# Fitting a helical minibinder to a PaaI family thioesterase

An exposed β-sheet poses a mixed chemical problem. On this PaaI family thioesterase from a Dehalococcoidia bacterium, valines and leucines lie among serines, glutamates and arginines. A binder must cover the nonpolar side chains while leaving the polar ones with suitable partners or access to water. The binding effects described here come from computed structures and predictions, and none was measured.

Target sequence: MSTRIMVLVSVSPETIARWQEAFRGTMMELVGFTIVSASKQLVLAEVPFKPELRQVTGLFHAGVLLTLADTAATTLANLHTPSSPEEFDPARFPLTVQLNANFIRNSETTRLVAESVPVHVGRRTIVVRTDVRDAGGRLLATVTNTLVPASDSGSNPTR

Starting binder, 89 residues: ISPESLRIAEDLAGRDGSRWSEEDRRAALRVALELNDDIRRLLAELEEDPDGEDAPRRRERLDRYARIFDRVPERIAEAALADLAAASQ

In silico complex, binder last:
């Protein structure tokens, strides 16, 4: 496999694959969450259409859009912690303390895509904006996460 | 991925995403997903048949798609951050 890891900000495909292994047995596997690309500037992630993810109207359940957005945002926020991406440690993930969603359009039966970007990265809080779109780029929802770092980030290093 | 989509991906990868039109923005997402799908498919095919007659062509195509794909998400980030900045004011 070619290992052209010349983009210093992007997480390698091998590391992303290790993250995907950790999603086994979780809701992320159930919905089919996968990471397309990850960096400190952007996480792209997707969920395929599956009949089980529909609400009674045949559209994606809003909870699926939220699961997609929340997981993508947490992935982005984790890249802004001191932990190495190669040392995948769920106990150190930033924790969402507030999530605000605006649902703009009904989802059709296509895959969903999340685009997560940093709004604010501080010592006490990380704020992430995620746009959820269908495969054609139509905006379905905007989601804002406010996350706090895990307590370990403040306890060990230099004083 | 079609030859047209690949040309679009190369063009978008070479331009500052903050200056993309809305049509460029939508096309970028589409071609990024198409590239990702094809990259994953080629990797799976190579894993299943690493020494077959088609393996050299699959590796060549994989290398080309990966080089283009490496640049597209950064441009998307430029566009998304520009959109965010405009909306906040």
């Amino acid at each position: 496999m070619s290992t052209r890891i010349m983009v210093l900000v992007s997480v390698s495909p091998e590391t992303i694959a290790r993250w995907q292994e950790a999603f086994r047995g979780t809701m992320m596997e159930l919905v089919g969450f996968t990471i397309v690309s990850a960096s400190k500037q952007l996480v792209l992630a997707e969920v395929p259409f599956k009949p089980e993810l529909r609400q009674v109207t045949g559209l994606f359940h809003a909870g699926v859009l939220l699961t997609l957005a929340d997981t993508a945002a947490t992935t982005l926020a984790n890249l802004h912690t001191p932990s190495s991406p190669e040392e995948f440690d769920p106990a150190r993930f930033p924790l969402t303390v507030q999530l605000n969603a605006n649902f703009i359009r009904n989802s059709e039966t296509t895959r969903l895509v999340a685009e997560s970007v940093p709004v604010h990265v501080g010592r006490r809080t990380i704020v992430v904006r995620t746009d959820v779109r269908d495969a054609g780029g139509r905006l379905l929802a905007t989601v804002t996460n406010t996350l706090v770092p895990a307590s370990d980030s403040g306890s060990n290093p230099t004083r | 991925i079609s030859p047209e989509s690949l040309r679009i991906a190369e063009d978008l990868a070479g331009r500052d995403g903050s200056r993309w039109s809305e049509e460029d923005r939508r096309a970028a997402l589409r071609v990024a997903l198409e590239l990702n799908d094809d990259i994953r498919r080629l990797l799976a095919e190579l894993e299943e048949d690493p020494d077959g007659e088609d393996a050299p062509r699959r590796r060549e195509r994989l290398d080309r798609y990966a080089r283009i794909f490496d640049r597209v998400p950064e441009r998307i980030a430029e566009a998304a951050l520009a959109d965010l900045a405009a909306a906040s004011q």

The starting binder laid its second and third helices against the target's strands. Each mutant was made from the best design so far and compared with it. Every change named was in the binder.

## 1. D70S + L81F

Both positions lay in helix 3, where D70 had no lasting contact and L81 rested against target V117. The mutant ranked about level with the starting design, which was retained. F81 reached target M6, Q41 and P118 instead, apparently exchanging one contact surface for another of similar value. S70 stayed clear of the target.

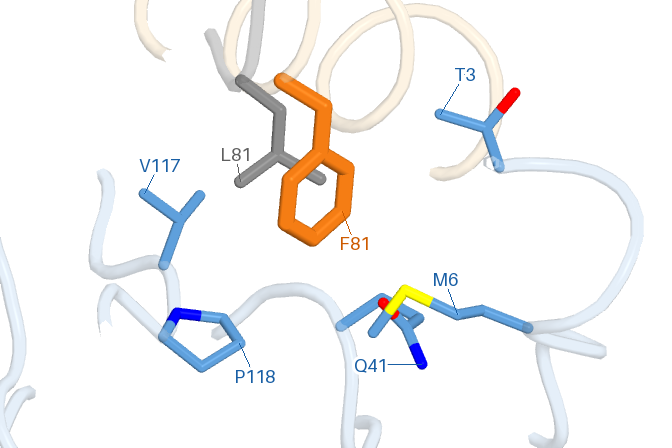
L81F near target M6, Q41, V117 and P118, with the old side chain gray, the new one orange and target residues blue. The close-ups each come from a single predicted structure, whose polar contacts are dashed; the discussion ignores those that don't recur across predictions.

## 2. R25L + L29V

In helix 2, R25 formed a salt bridge with target E115, close to the like charge of R133, while L29 lay against target V113 and R133. The predicted effect was strongly negative, and the pair was dropped. No reliable binding arrangement emerged. Removing a charge pair while shortening a nonpolar neighbor may have undermined this end of the interface.

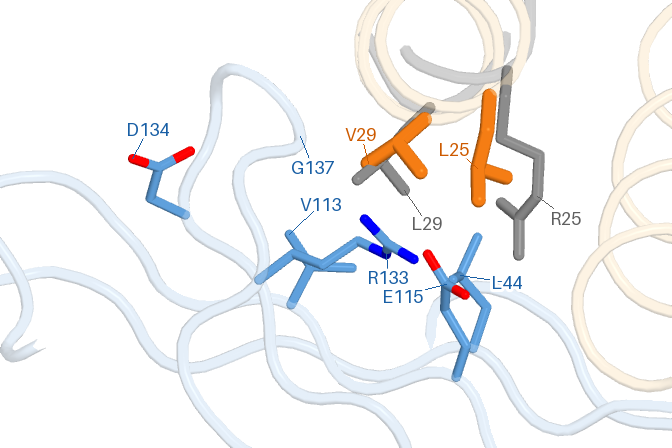
R25L and L29V near target V113, E115 and R133.

## 3. R26N + A87E

R26 in helix 2 only grazed target G136 and G137, and A87, near the end of helix 3, had no regular partner. This mutant ranked higher and became the best design so far. N26 grazed the same loop, whereas E87 formed a salt bridge with target R129. That new charge pair was the likelier source of the gain, although neither change was tested alone.

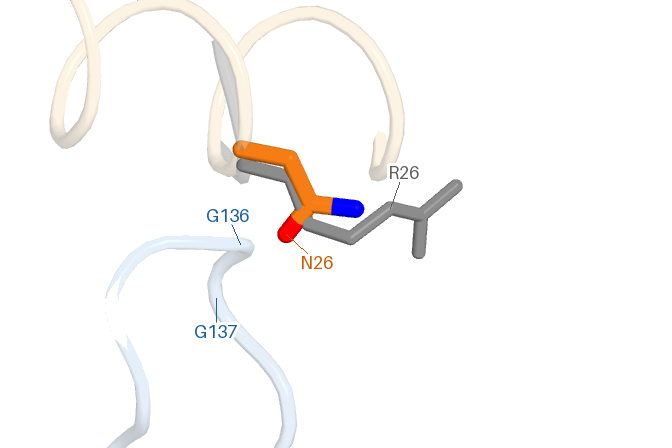
R26N beside target G136 and G137.

## 4. D70A + P73H

D70 made no persistent contact, and P73, within helix 3, sat against target S37. The mutant ranked far better, and both changes were carried forward.

H73 fitted against target S10, S37, A38, S39 and L42, hydrogen bonding to the S37 and S39 side chains and the L42 backbone. A70 merely brushed target S10, while binder I39 and L43 gained contact with the target helix bearing P13. Histidine offers both a flat surface and polar nitrogens, which plausibly suited this serine-rich patch. Removing proline may also have steadied the binder's helix.

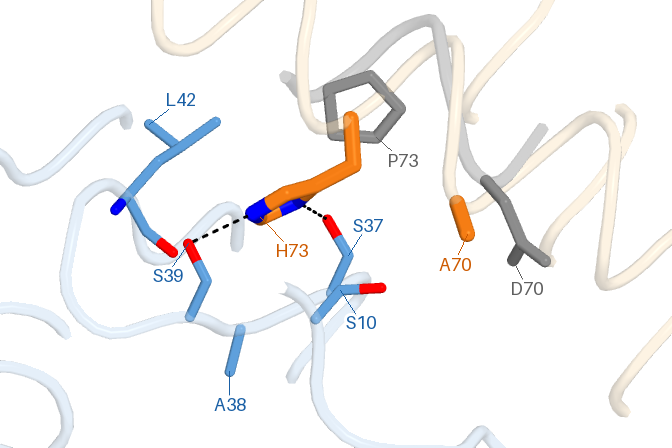
P73H and D70A with target S10, S37, A38, S39 and L42.

## 5. L29M + I39Y

In helix 2, L29 touched target V113 and I39 touched target P13. The mutant ranked much lower and was discarded. M29 extended to target E115 and Y39 still met P13, but binder L43 lost target P13 and E14, and H73 lost target S10. The bulky tyrosine may have pushed the partners apart, though a poorer fit of methionine could not be excluded.

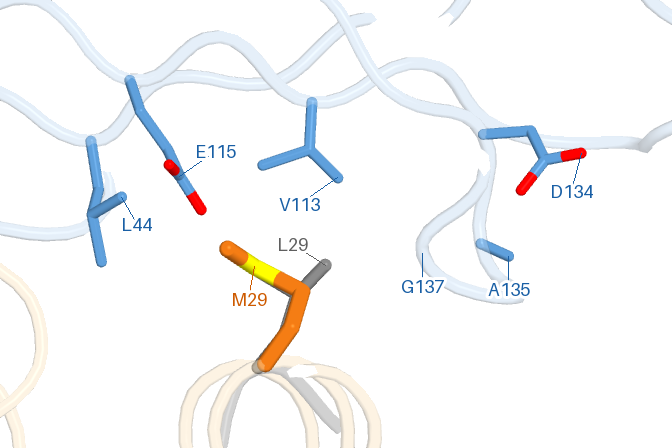
L29M near target L44, V113 and E115.

## 6. G14R + E47A

Neither G14 in helix 1 nor E47 in helix 2 engaged the target. The ranking hardly moved, and neither change was kept. The replacements also lay outside the interface, and a hydrogen bond from binder N26 to the backbone of target G136 disappeared at no evident cost.

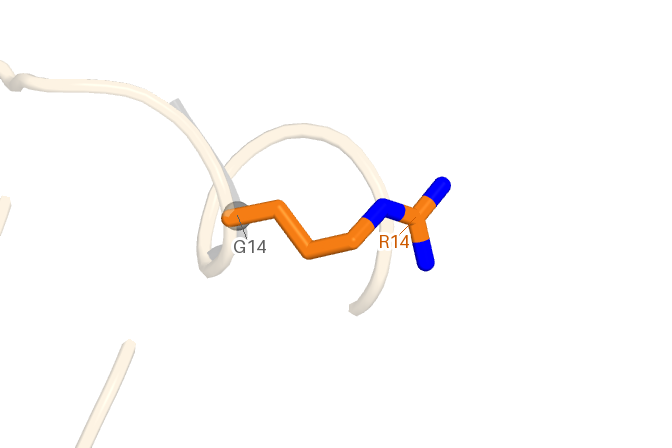
G14R, with no target residue close enough to be drawn.

## 7. D54R + D83R

These helix 3 aspartates both lacked a regular target partner. The predicted effect was neutral, leaving the best design so far in place. R54 remained free, while R83 paired with target E115 but also approached target R133. Repulsion between the arginines may have offset the new salt bridge.

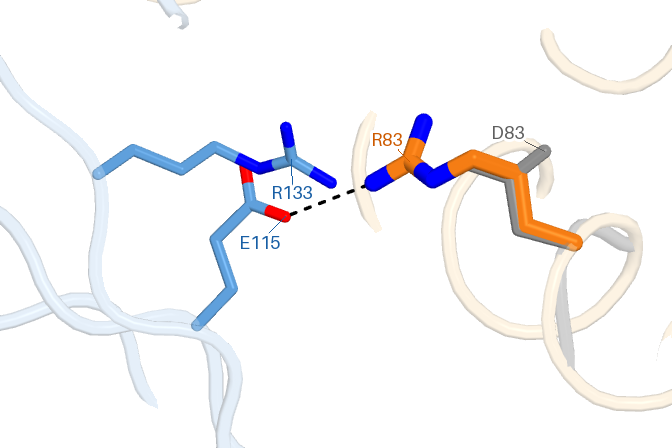
D83R with target E115 and R133.

## 8. N36L + A80V

N36 in helix 2 lay against target V36, and A80 in helix 3 lightly touched target E115 and V117. The mutant ranked far worse and was set aside. L36 still met target V36, and V80 pressed against E115 and V117, but the binder shifted. Helix 3 gained contacts at target L8 and V9, while binder I39 lost target P13 and L43 lost target E14. One or both replacements were probably too bulky for the original fit.

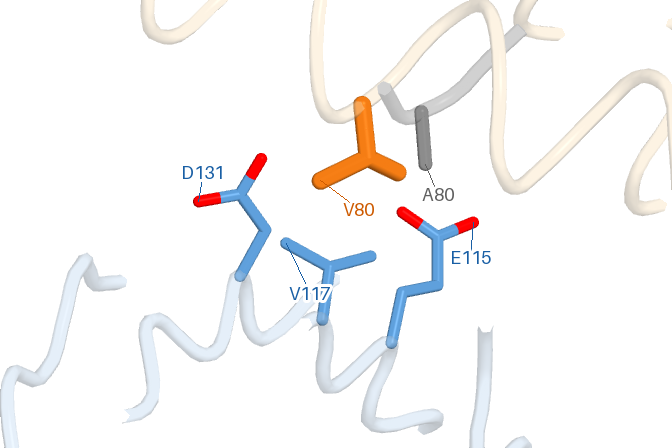
A80V near target E115, V117 and D131.

## 9. R40I + L62M

R40 in helix 2 rested on target T34, and L62 in helix 3 skimmed target E14. The predicted effect was negative, so the pair was not retained. Neither replacement held a contact, and binder L43 and H73 lost the same partners as in mutant 5. Isoleucine presumably lacked arginine's reach, although L62M may have contributed.

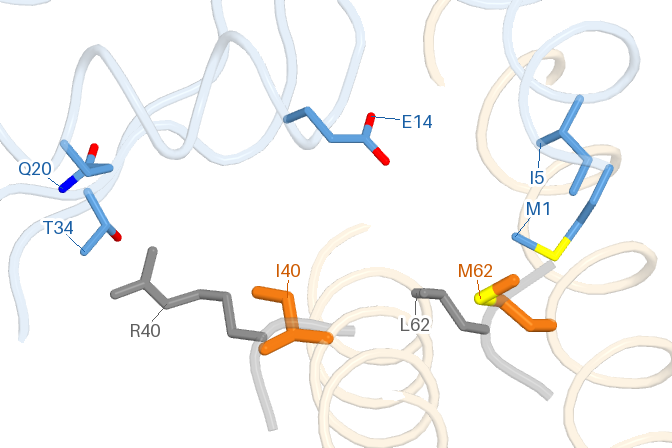
R40I and L62M with target E14, Q20 and T34.

## 10. D37E + D83I

Binder D37 in helix 2 formed a salt bridge with target R111 but lay near the like charge of target E46; D83 was unpaired. The mutant ranked much the same and was not adopted. E37 preserved the bridge without the close approach to E46, and I83 only grazed target R133. Relieving that apparent repulsion brought no visible benefit.

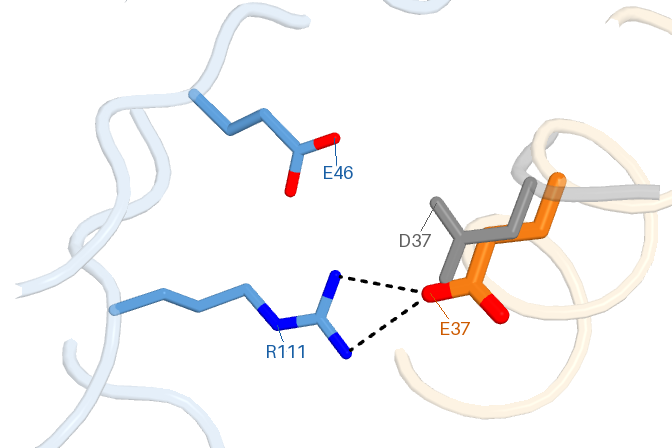
D37E with target E46 and R111.

## 11. N36G + F69Q

Binder N36 contacted target V36, while F69 in helix 3 covered target V36 and S37. The predicted effect was positive, and this mutant became the best design so far.

G36 retained only a light touch on target V36. Q69 stayed against target S37 and hydrogen bonded to the V36 backbone, while binder R59 gained a salt bridge with target E14. Less bulk around V36 may have let the helices settle better, with the amide satisfying an exposed backbone group. The contributions of the two changes were not separated.

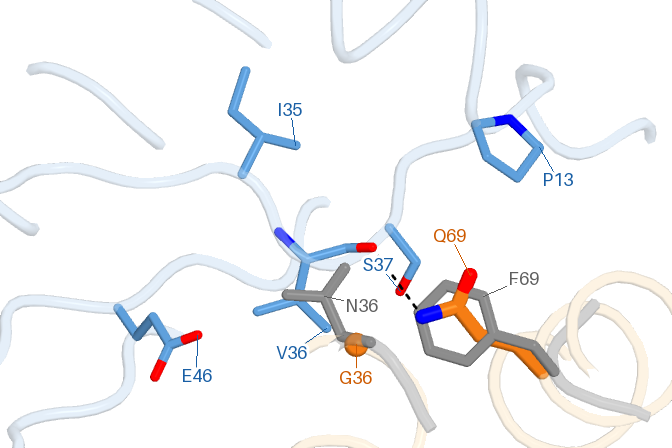
F69Q and N36G with target P13, V36 and S37.

## 12. D37Y + Q69M

D37 was paired with target R111, and Q69 was bonded to the backbone of target V36. The ranking was essentially unchanged, and the previous design stood. Y37 found no partner and M69 kept only the contact with target S37, while binder L33 gained target V36 and E46. Either the lost polar interactions were worth little, or the new packing compensated.

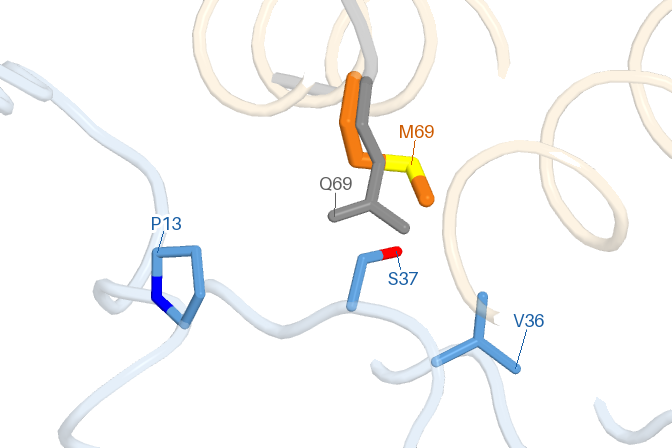
Q69M near target P13, V36 and S37.

## 13. Q69A + E74D

Q69 met target V36 and S37, while E74, also in helix 3, brushed target L8. The mutant ranked neither higher nor lower and was not kept. A69 lost hold of the target, and D74 grazed target S10. Tolerance of alanine suggested that the gain in mutant 11 did not depend on glutamine's hydrogen bond.

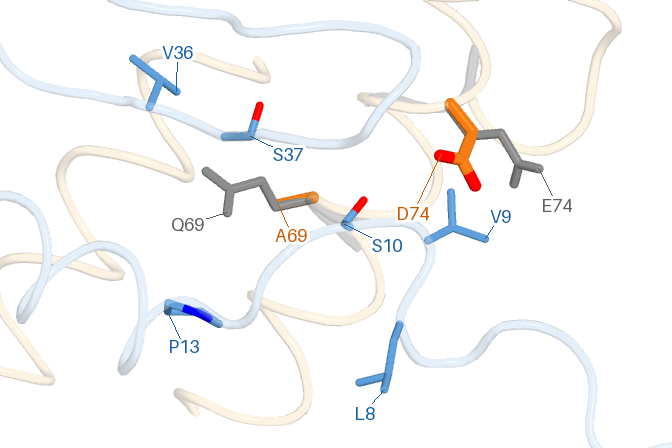
Q69A and E74D near target L8, S10, V36 and S37.

## 14. D37N + A70S

D37 bridged to target R111, and A70 lay just within reach of target S10. The predicted effect was negligible, so neither change went forward. N37 lost the bridge, while S70 hydrogen bonded to target S10. Position 70 seemed to accept either small residue, which pointed toward P73H as the main contributor in mutant 4.

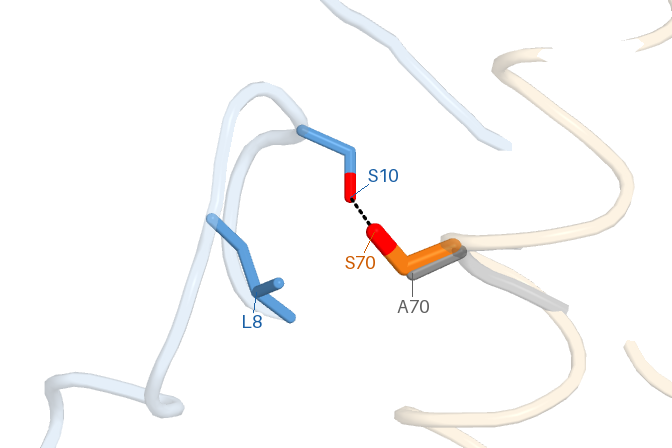
A70S beside target L8 and S10.

## 15. Q69F + E87A

These changes restored starting residues in place of Q69, which met target V36 and S37, and E87, which paired with target R129. The mutant ranked lower and was discarded. F69 again covered V36 and S37, A87 had no partner, and the bridge from binder R59 to target E14 vanished. Because position 69 had tolerated methionine and alanine, losing E87 was a likely cause, though the returning aromatic ring could also have been unfavorable.

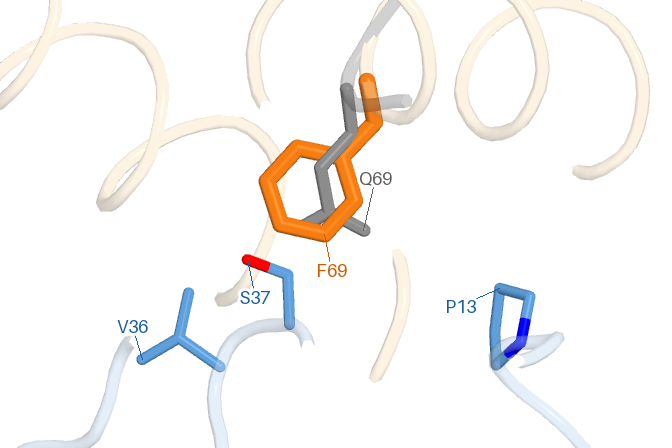
Q69F near target P13, V36 and S37.

## 16. D37T + D83L

D37 held its bridge to target R111, and D83 remained unengaged. This mutant ranked on a par with the best design so far, which stayed. T37 only brushed target R111, and L83 target R133. Binder L33 gained packing, while R25 lost its bridge to target E115 and L84 lost target V119. That bridge therefore seemed dispensable here, and its loss alone might not explain mutant 2.

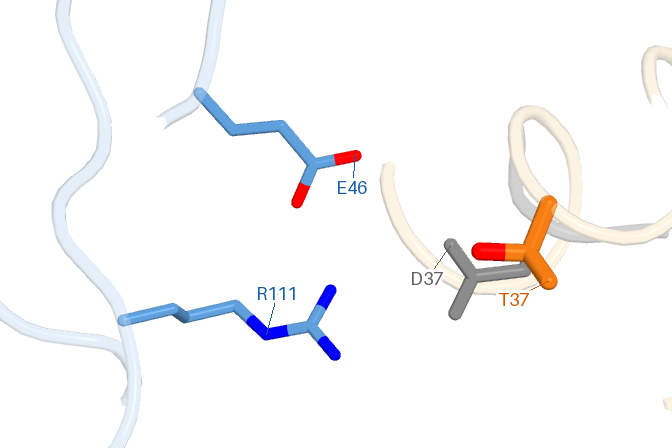
D37T with target E46 and R111.

## 17. R40Q + L84P

R40 lay on target T34 and paired with E46, near R111; L84 in helix 3 covered target V119 and R129. The mutant ranked worse and was dropped. Q40 scarcely reached target T34 and I35, P84 made no lasting contact, and the salt bridges from binder R59 and E87 were lost. Proline probably distorted the helix end carrying E87, while glutamine could not replace arginine's charge.

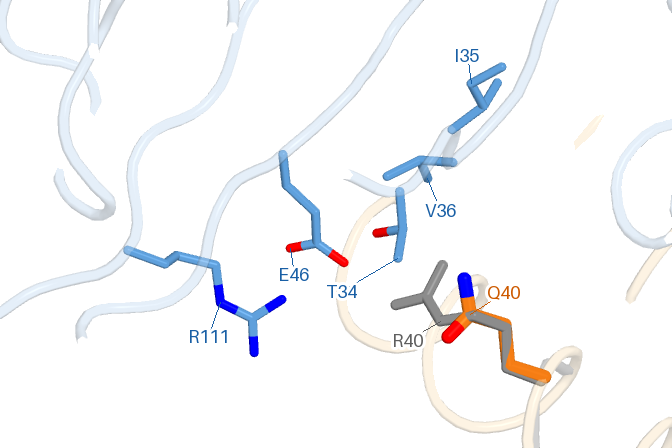
R40Q near target T34, I35, E46 and R111.

## 18. A13G + D51G

Binder A13 in helix 1 and D51 in a loop both lay outside the interface. No appreciable effect was predicted, and the changes were not kept. Neither glycine engaged the target, consistent with these positions having little role in recognition.

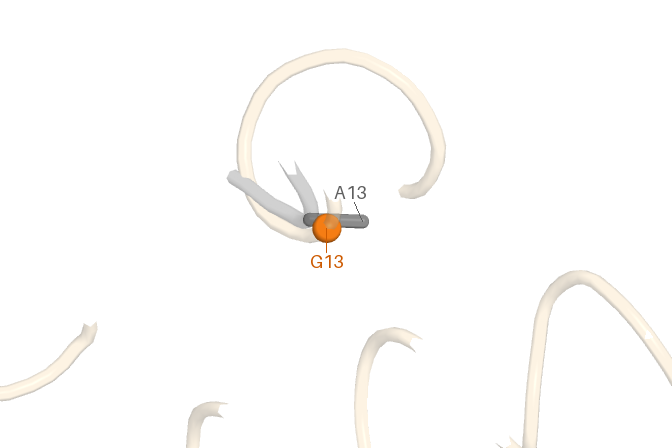
A13G, with no target residue near enough to be shown.

## The final design and what the target favors

Mutant 11 was the best overall, carrying R26N, N36G, F69Q, D70A, P73H and A87E. It ranked far higher than the start, with a confidently predicted interface.

Final sequence: ISPESLRIAEDLAGRDGSRWSEEDRNAALRVALELGDDIRRLLAELEEDPDGEDAPRRRERLDRYARIQARVHERIAEAALADLAAESQ

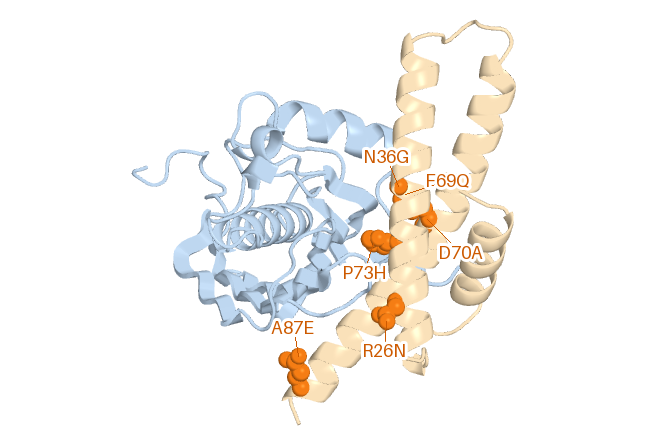
The final complex, with the target pale blue, the binder pale orange and side chains that differ from the start as orange spheres.

The predictions favored histidine at binder position 73, hydrogen bonded among target S37, S39 and L42, and glutamate at 87, facing target R129. Nonpolar side chains supplied the surrounding fit: binder L29 and L33 on target V113, I39 and L43 on P13, I76 and A77 on L42, L81 on V117, and L84 on V119. Long, positively charged R40 and R59 complemented target E46 and E14. Small residues appeared to suit binder positions 36, 70 and 80, whereas 37 and 83 accepted varied chemistry and 69 accepted glutamine, methionine or alanine.

The predictions disfavored mutants that added bulk at binder positions 36 and 80 or at 39, replaced L29 or R40, or put proline at 84. Because all changes came in pairs, these preferences remained inferences. Overall, the modelled target favored helices seated closely across both its strands and its P13 helix, and extra contacts were best avoided when they disturbed that fit.